# Editing a nanobody against a DUF2314 domain-containing protein from Sphingomonadales

Target sequence: MHAAIVAAKRSLPVFFGHATSPGPGESNFIVKYDVVPEDKTEFVWAEVISHRGDVTIARILNTPADRRFKLGDQVTIRDAQIIDWGYFRDGKMQGGTTMRVLIGRMELAEARKMLNRLGW

Starting nanobody, numbered sequentially like the target: QVQLQESGGGLVQAGGSLRLSCAASAALDFRYITGWYRQAPGKERAAAAAANSGGITDAADSVKGRFTISRDNAKNTVYLQMNSLKPEDTAVYYCAALDILEDVTVYWGQGTQVTVSS

In silico complex, binder last:
Amino acid sequence: MHAAIVAAKRSLPVFFGHATSPGPGESNFIVKYDVVPEDKTEFVWAEVISHRGDVTIARILNTPADRRFKLGDQVTIRDAQIIDWGYFRDGKMQGGTTMRVLIGRMELAEARKMLNRLGW
Amino acid sequence: QVQLQESGGGLVQAGGSLRLSCAASAALDFRYITGWYRQAPGKERAAAAAANSGGITDAADSVKGRFTISRDNAKNTVYLQMNSLKPEDTAVYYCAALDILEDVTVYWGQGTQVTVSS
């Protein structure tokens, strides 16, 4: 898990290059971020609306435990809060390194093989 | 969280066809990988077919060429077309939705019985 987070953070500039200027067949640009970095760690996914400098405007895709936020809220995210990213290209997930760790832990090998063939 | 309800199961003779339906309580957007699993008596639940939001599909080797999964996003419904059915296909069939954004959480339907008689 930690290595997946390090890899995702290092490649954020590449991700934002795609997210701000999407190529053909690219869609659904998402980040996983630390909701309140100064408090208990909670991560949620949000879909990128815009990015400039080290600031991302995004819409939350999970129901956070922190009651100050809710599913669908528009939020401001700093790069330092981000631990993973992903997007789809021609129906296949790009990035999502923390997701791939979780998929690799699934017990059913046949299910894992299907997910890999589906781009995961 | 999404709720799933299967329908379309029943008794069919070998060589016949069935179409299973799975109604979802919420939109099946890009975050969901949808699938059909089956459990025969005395066996573990096994994957039969799966589809991602981008239209890429796969099926288990035992059903390749016979079973086809599809999604109708306008109806929030997933289908399993089962052709050339064999007695070995007899099982409870479960619809599943894997939420990639909720730590790969799997939501299950209640199951529908498919019985293939020779």

All structures and binding outcomes here were predicted by computation, and none was measured.

## F30H

In the starting design, the first template, binder F30 in CDR1 lay against target N28, I30, L61 and F88. The histidine mutant came out far behind in the prediction. It had no reliable bound position, so its contacts could not be read. Histidine is aromatic but smaller and more polar than phenylalanine, probably a poor match for this largely hydrophobic patch.

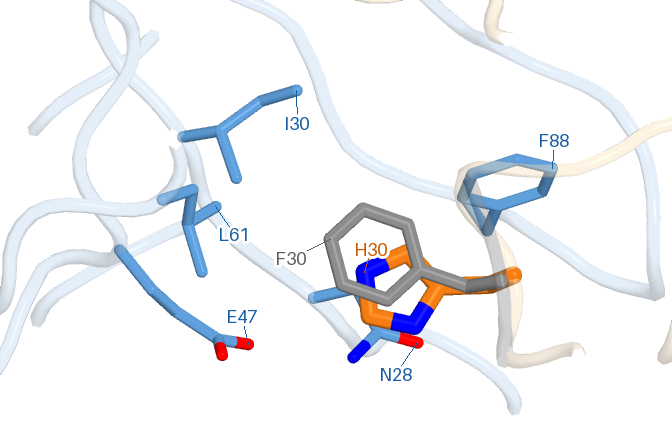
F30H overlaid on the template's pose, with the old side chain in gray, the new one in orange and target N28, I30, L61 and F88 in blue. These views use one predicted model apiece and draw its polar contacts as dashes; the description keeps to bonds found in a majority of the models.

## I100G + L101P

In CDR3, binder I100 touched target M99 and W120, while L101 rested on target W45 and L61 and hydrogen-bonded through its backbone to N62. The pair of edits was predicted to destabilize the complex severely. No dependable pose emerged. Glycine removes a side chain, and proline restricts the backbone and lacks an amide hydrogen, so either could have disrupted the loop.

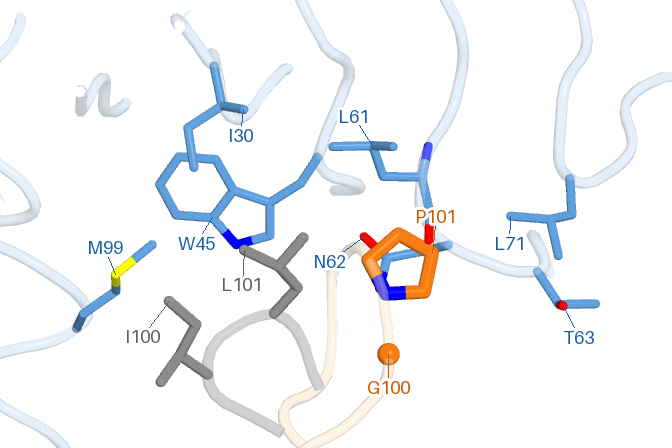
I100G + L101P overlaid on the template's pose, near target W45, L61, N62 and M99.

## L101V

This edit shortened the binder leucine that spanned target W45 and L61. By the score, the mutant was inferior to the template. Valine kept the W45 contact and the backbone bond to N62 but no longer reached L61, suggesting that leucine's extra reach was useful.

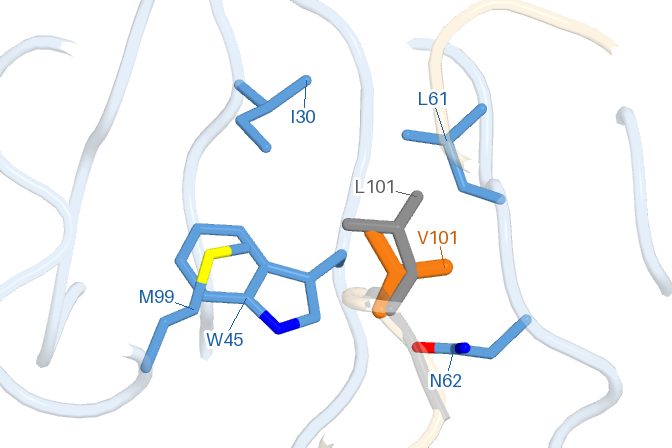
L101V beside target W45, L61 and N62.

## F30N

Asparagine replaced the binder ring that met target N28, I30, L61 and F88. The prediction put this mutant far behind. Its placement on the target was uncertain. As with histidine, a smaller, polar side chain probably could not substitute for a broad nonpolar face.

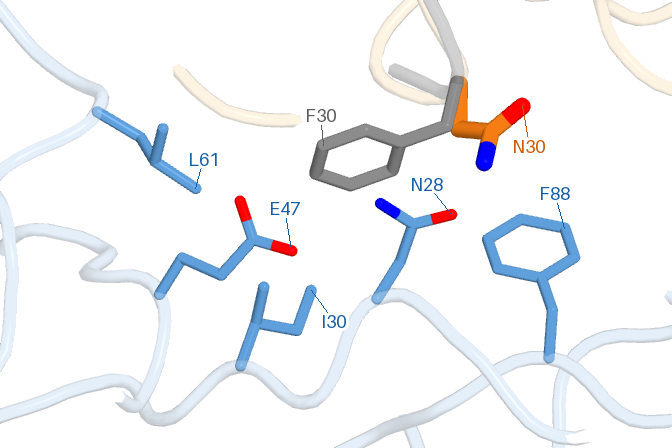
F30N overlaid on the template's pose, near target N28, I30, L61 and F88.

## L101W

Binder L101, seated on target W45 and L61, became tryptophan. A large destabilization was predicted. The model found no convincing way to dock the mutant. Alongside the valine result, this suggested that the site selected for size and shape as well as hydrophobicity.

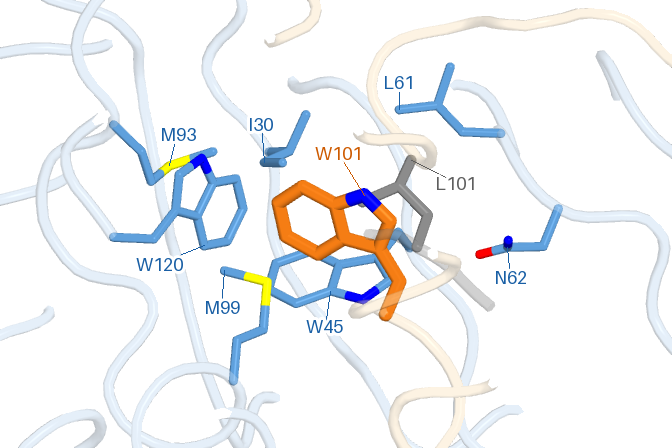
L101W among target I30, W45, L61, N62 and M99.

## A51M + S53N

In CDR2, binder A51 only grazed target L118, and S53 only grazed target F88. This mutant came out ahead in the prediction and became the template, carrying both edits forward.

N53 now packed against F88, whereas M51 still made little contact with L118. Elsewhere, binder F30 lost target L61 and binder I56 lost target G91. The longer side chain at 53 may have filled spare room at the interface, but neither edit was tested alone, so the credit could not be divided.

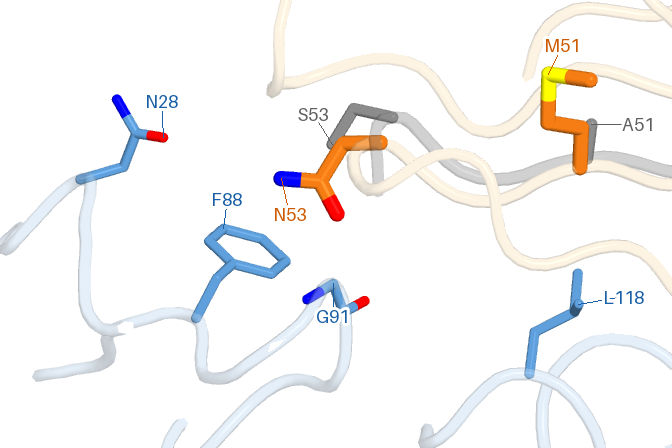
A51M + S53N with target F88, G91 and L118.

## R31A

Binder R31 in CDR1 formed a hydrogen bond to the backbone of target L61. Trimming it to alanine gave a mutant that was inferior by the score. A31 made no consistent contact with the target. A methyl group cannot donate a hydrogen bond, and losing that link to the target loop was the likely cost.

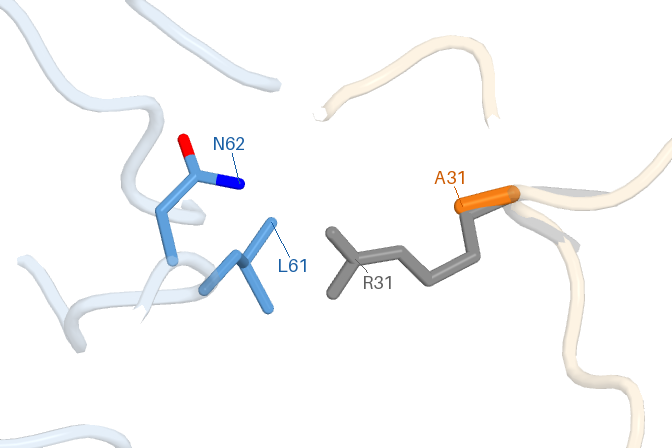
R31A next to target L61 and N62.

## F30L + N52D

In the template, binder F30 touched target N28, I30 and F88, while binder N52 lay against target G91 and L118 and hydrogen-bonded to both backbones. Together, the edits were predicted to destabilize the complex greatly. No trustworthy pose remained. Leucine offers less surface than phenylalanine, and aspartate trades an amide donor for a negative charge that suits backbone carbonyls poorly. Either change, or both, could have been responsible.

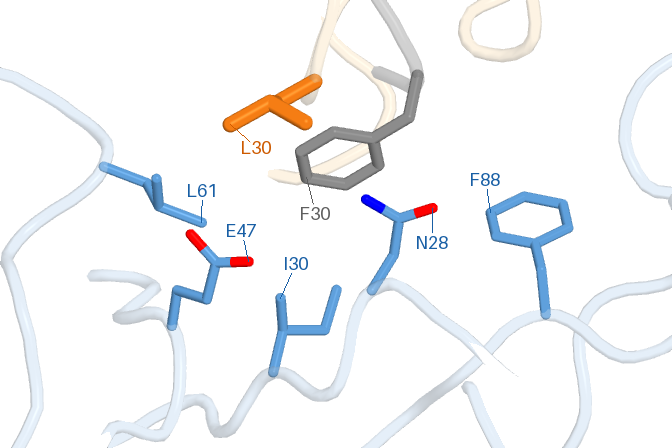
F30L, from the F30L + N52D mutant, with target N28, I30, L61 and F88.

## L101I + D103V

Binder L101 contacted target W45, L61 and N62, and binder D103 leaned on target L102. The mutant was far inferior by the score. Its binding mode was unresolved. Isoleucine branches closer to the backbone than leucine and may have fitted badly. Valine also removed the charge that had paired with target K32 in the starting design, although that salt bridge was not seen in this template.

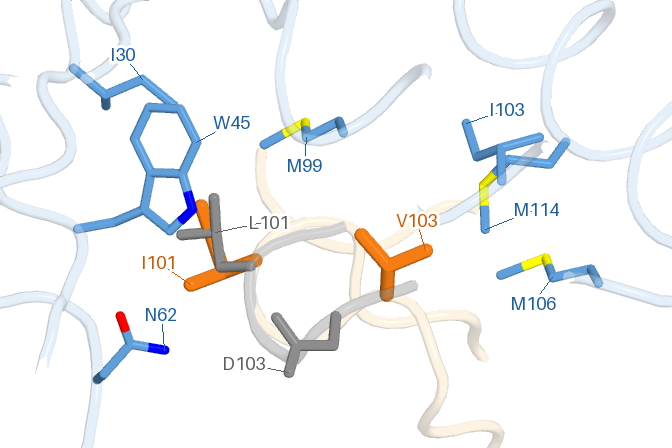
L101I + D103V with target W45, N62, M99 and I103.

## L101E + E102Q

Binder L101 covered target W45 and L61, and its neighbor E102 hydrogen-bonded to target N62. This combination fell far behind in the prediction. It could not be placed with confidence. Burying glutamate against hydrophobic residues is usually costly and seemed the likelier problem, since glutamine can still form hydrogen bonds, but the two effects were not separated.

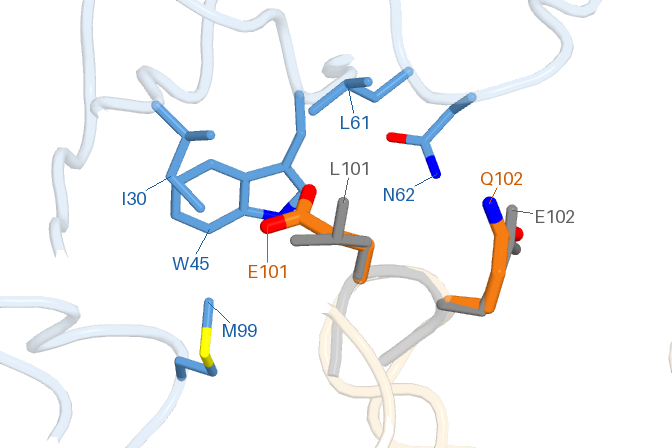
L101E + E102Q overlaid on the template's pose, near target W45, L61 and N62.

## F30W

Tryptophan enlarged the binder ring that sat on target N28, I30 and F88. The edit was predicted to stabilize the complex, and it joined A51M + S53N in the new template.

W30 kept all three contacts and also reached L61, which phenylalanine had lost in the previous template. Binder V104 gained target M99, while binder A47 lost target E110. The broad indole probably covered the patch more fully. That reading also fitted histidine and asparagine, which offered less nonpolar surface than phenylalanine.

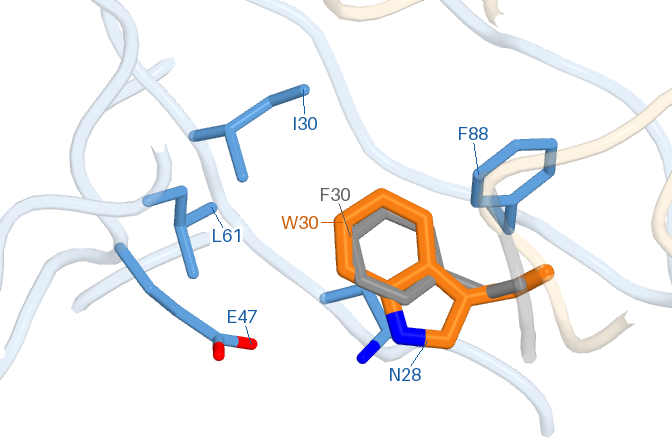
F30W beside target N28, I30, L61 and F88.

## R31F + I33Y

Binder R31 bonded to the backbone of target L61, and binder I33 nestled against target L115 and W120. By the score, the double mutant was greatly inferior. The prediction gave no credible bound arrangement. Phenylalanine, like alanine, cannot supply arginine's hydrogen bond, and tyrosine may have been too bulky for the space isoleucine occupied.

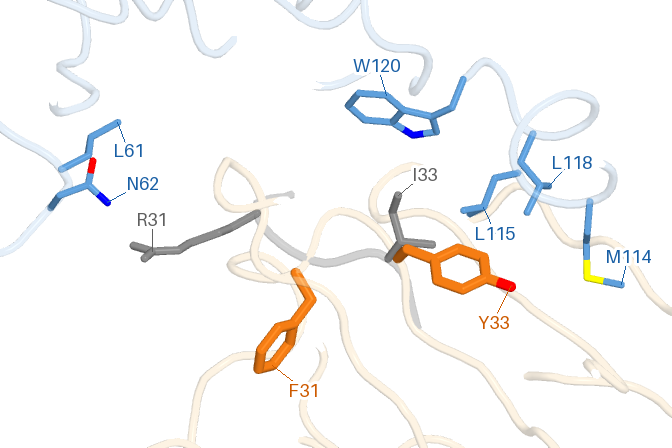
R31F + I33Y overlaid on the template's pose, near target L61, L115 and W120.

## I100M + L101F

Binder I100 now touched target F88, M99 and W120, and L101 still contacted target W45, L61 and N62. The mutant came out far behind in the prediction.

M100 kept M99 and W120 but exchanged F88 for target I103. F101 retained leucine's contacts and added target I30 and M99. Elsewhere, binder W30 traded target L61 for E47, binder V104 lost target M99, and binder L98 gained target L115. These contacts did not explain so large a drop. Crowding by the new ring was one possibility, and the case showed that touching more residues need not improve a design.

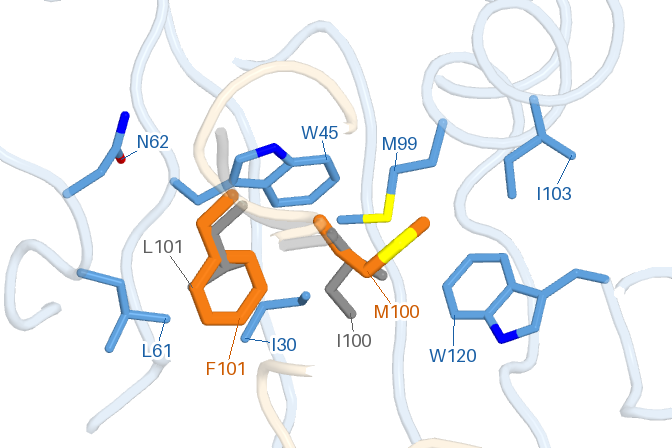
I100M + L101F among target I30, W45, L61, M99, I103 and W120.

## N52V

Binder N52 hydrogen-bonded to the backbones of target G91 and L118 and also rested on L118. Valine here was predicted to destabilize the complex. It preserved the packing on L118 but made neither bond. Next door, binder N53 gained contact with G91 and lost a hydrogen bond to target W120. The site probably needed a neutral hydrogen-bond donor, which neither valine nor the earlier aspartate provided.

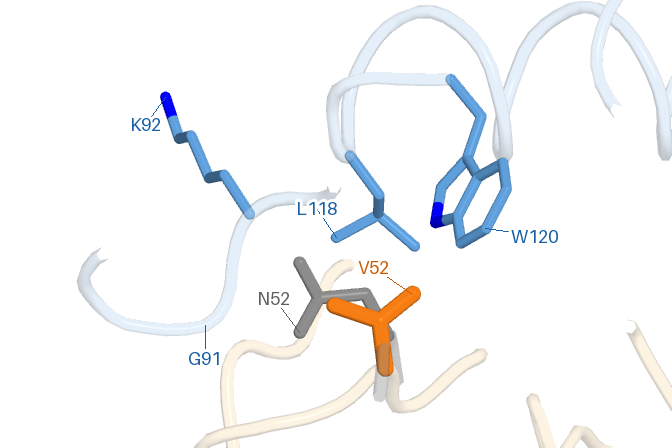
N52V with target G91, L118 and W120.

## I56Q

Binder I56 in CDR2 lay against target K92. The glutamine mutant came out about level in the prediction, and the template was kept. Q56 held the K92 contact and added a hydrogen bond to the backbone of target D90, while binder K64 came near the like-charged target R117. The new bond may have been offset by that repulsion, or may merely have replaced a bond to water.

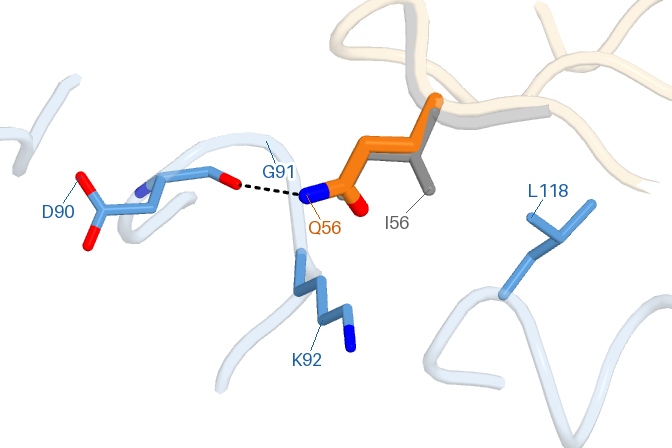
I56Q beside target D90, G91 and K92.

## W30Q + I100K

Binder W30 covered target N28, I30, L61 and F88, and binder I100 met target F88, M99 and W120. This mutant was far inferior by the score. No reliable complex was modelled. The edits put an amide and a positive charge on two largely hydrophobic patches, and either could account for the result.

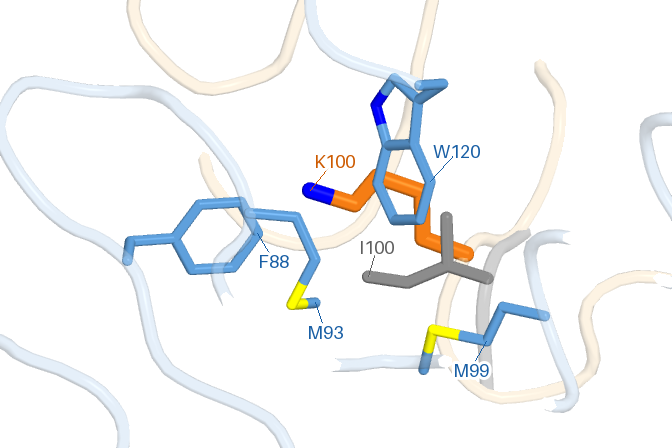
I100K, from the W30Q + I100K mutant, overlaid on the template's pose near target F88, M99 and W120.

## The final design and what the target favors

The best design carried F30W + A51M + S53N. It came out far ahead of the start in the prediction, with a confidently modelled interface.

Final sequence: QVQLQESGGGLVQAGGSLRLSCAASAALDWRYITGWYRQAPGKERAAAAAMNNGGITDAADSVKGRFTISRDNAKNTVYLQMNSLKPEDTAVYYCAALDILEDVTVYWGQGTQVTVSS

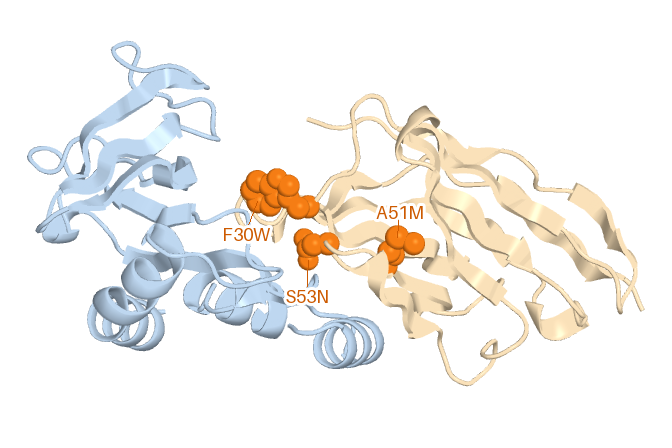
The whole final complex, with the target in pale blue, the binder in pale orange and the side chains that differ from the start as orange spheres.

The predictions favored well-fitted hydrophobic side chains at the heart of the interface. Binder position 30 did best with a large, mostly nonpolar ring, tryptophan, over target N28, I30, L61 and F88. Position 101 preferred leucine against target W45 and L61. Isoleucines at 100, on target F88, M99 and W120, and at 33, on target L115 and W120, appeared worth keeping, though both were changed only in pairs.

Around these, the predictions favored hydrogen-bond donors facing the target's backbone: binder R31 to L61, and binder N52 to G91 and L118. Binder N53, introduced with M51, contacted target F88 and bonded to W120, while position 56 accepted either isoleucine or glutamine. The final model also held salt bridges from binder D58 to target R117 and from binder D103 to target K32, neither tested in isolation.

The changes to avoid, by these predictions, were small polar residues at 30, a shorter or bulkier residue at 101, loss of the donors at 31 and 52, and probably charges on the hydrophobic patches.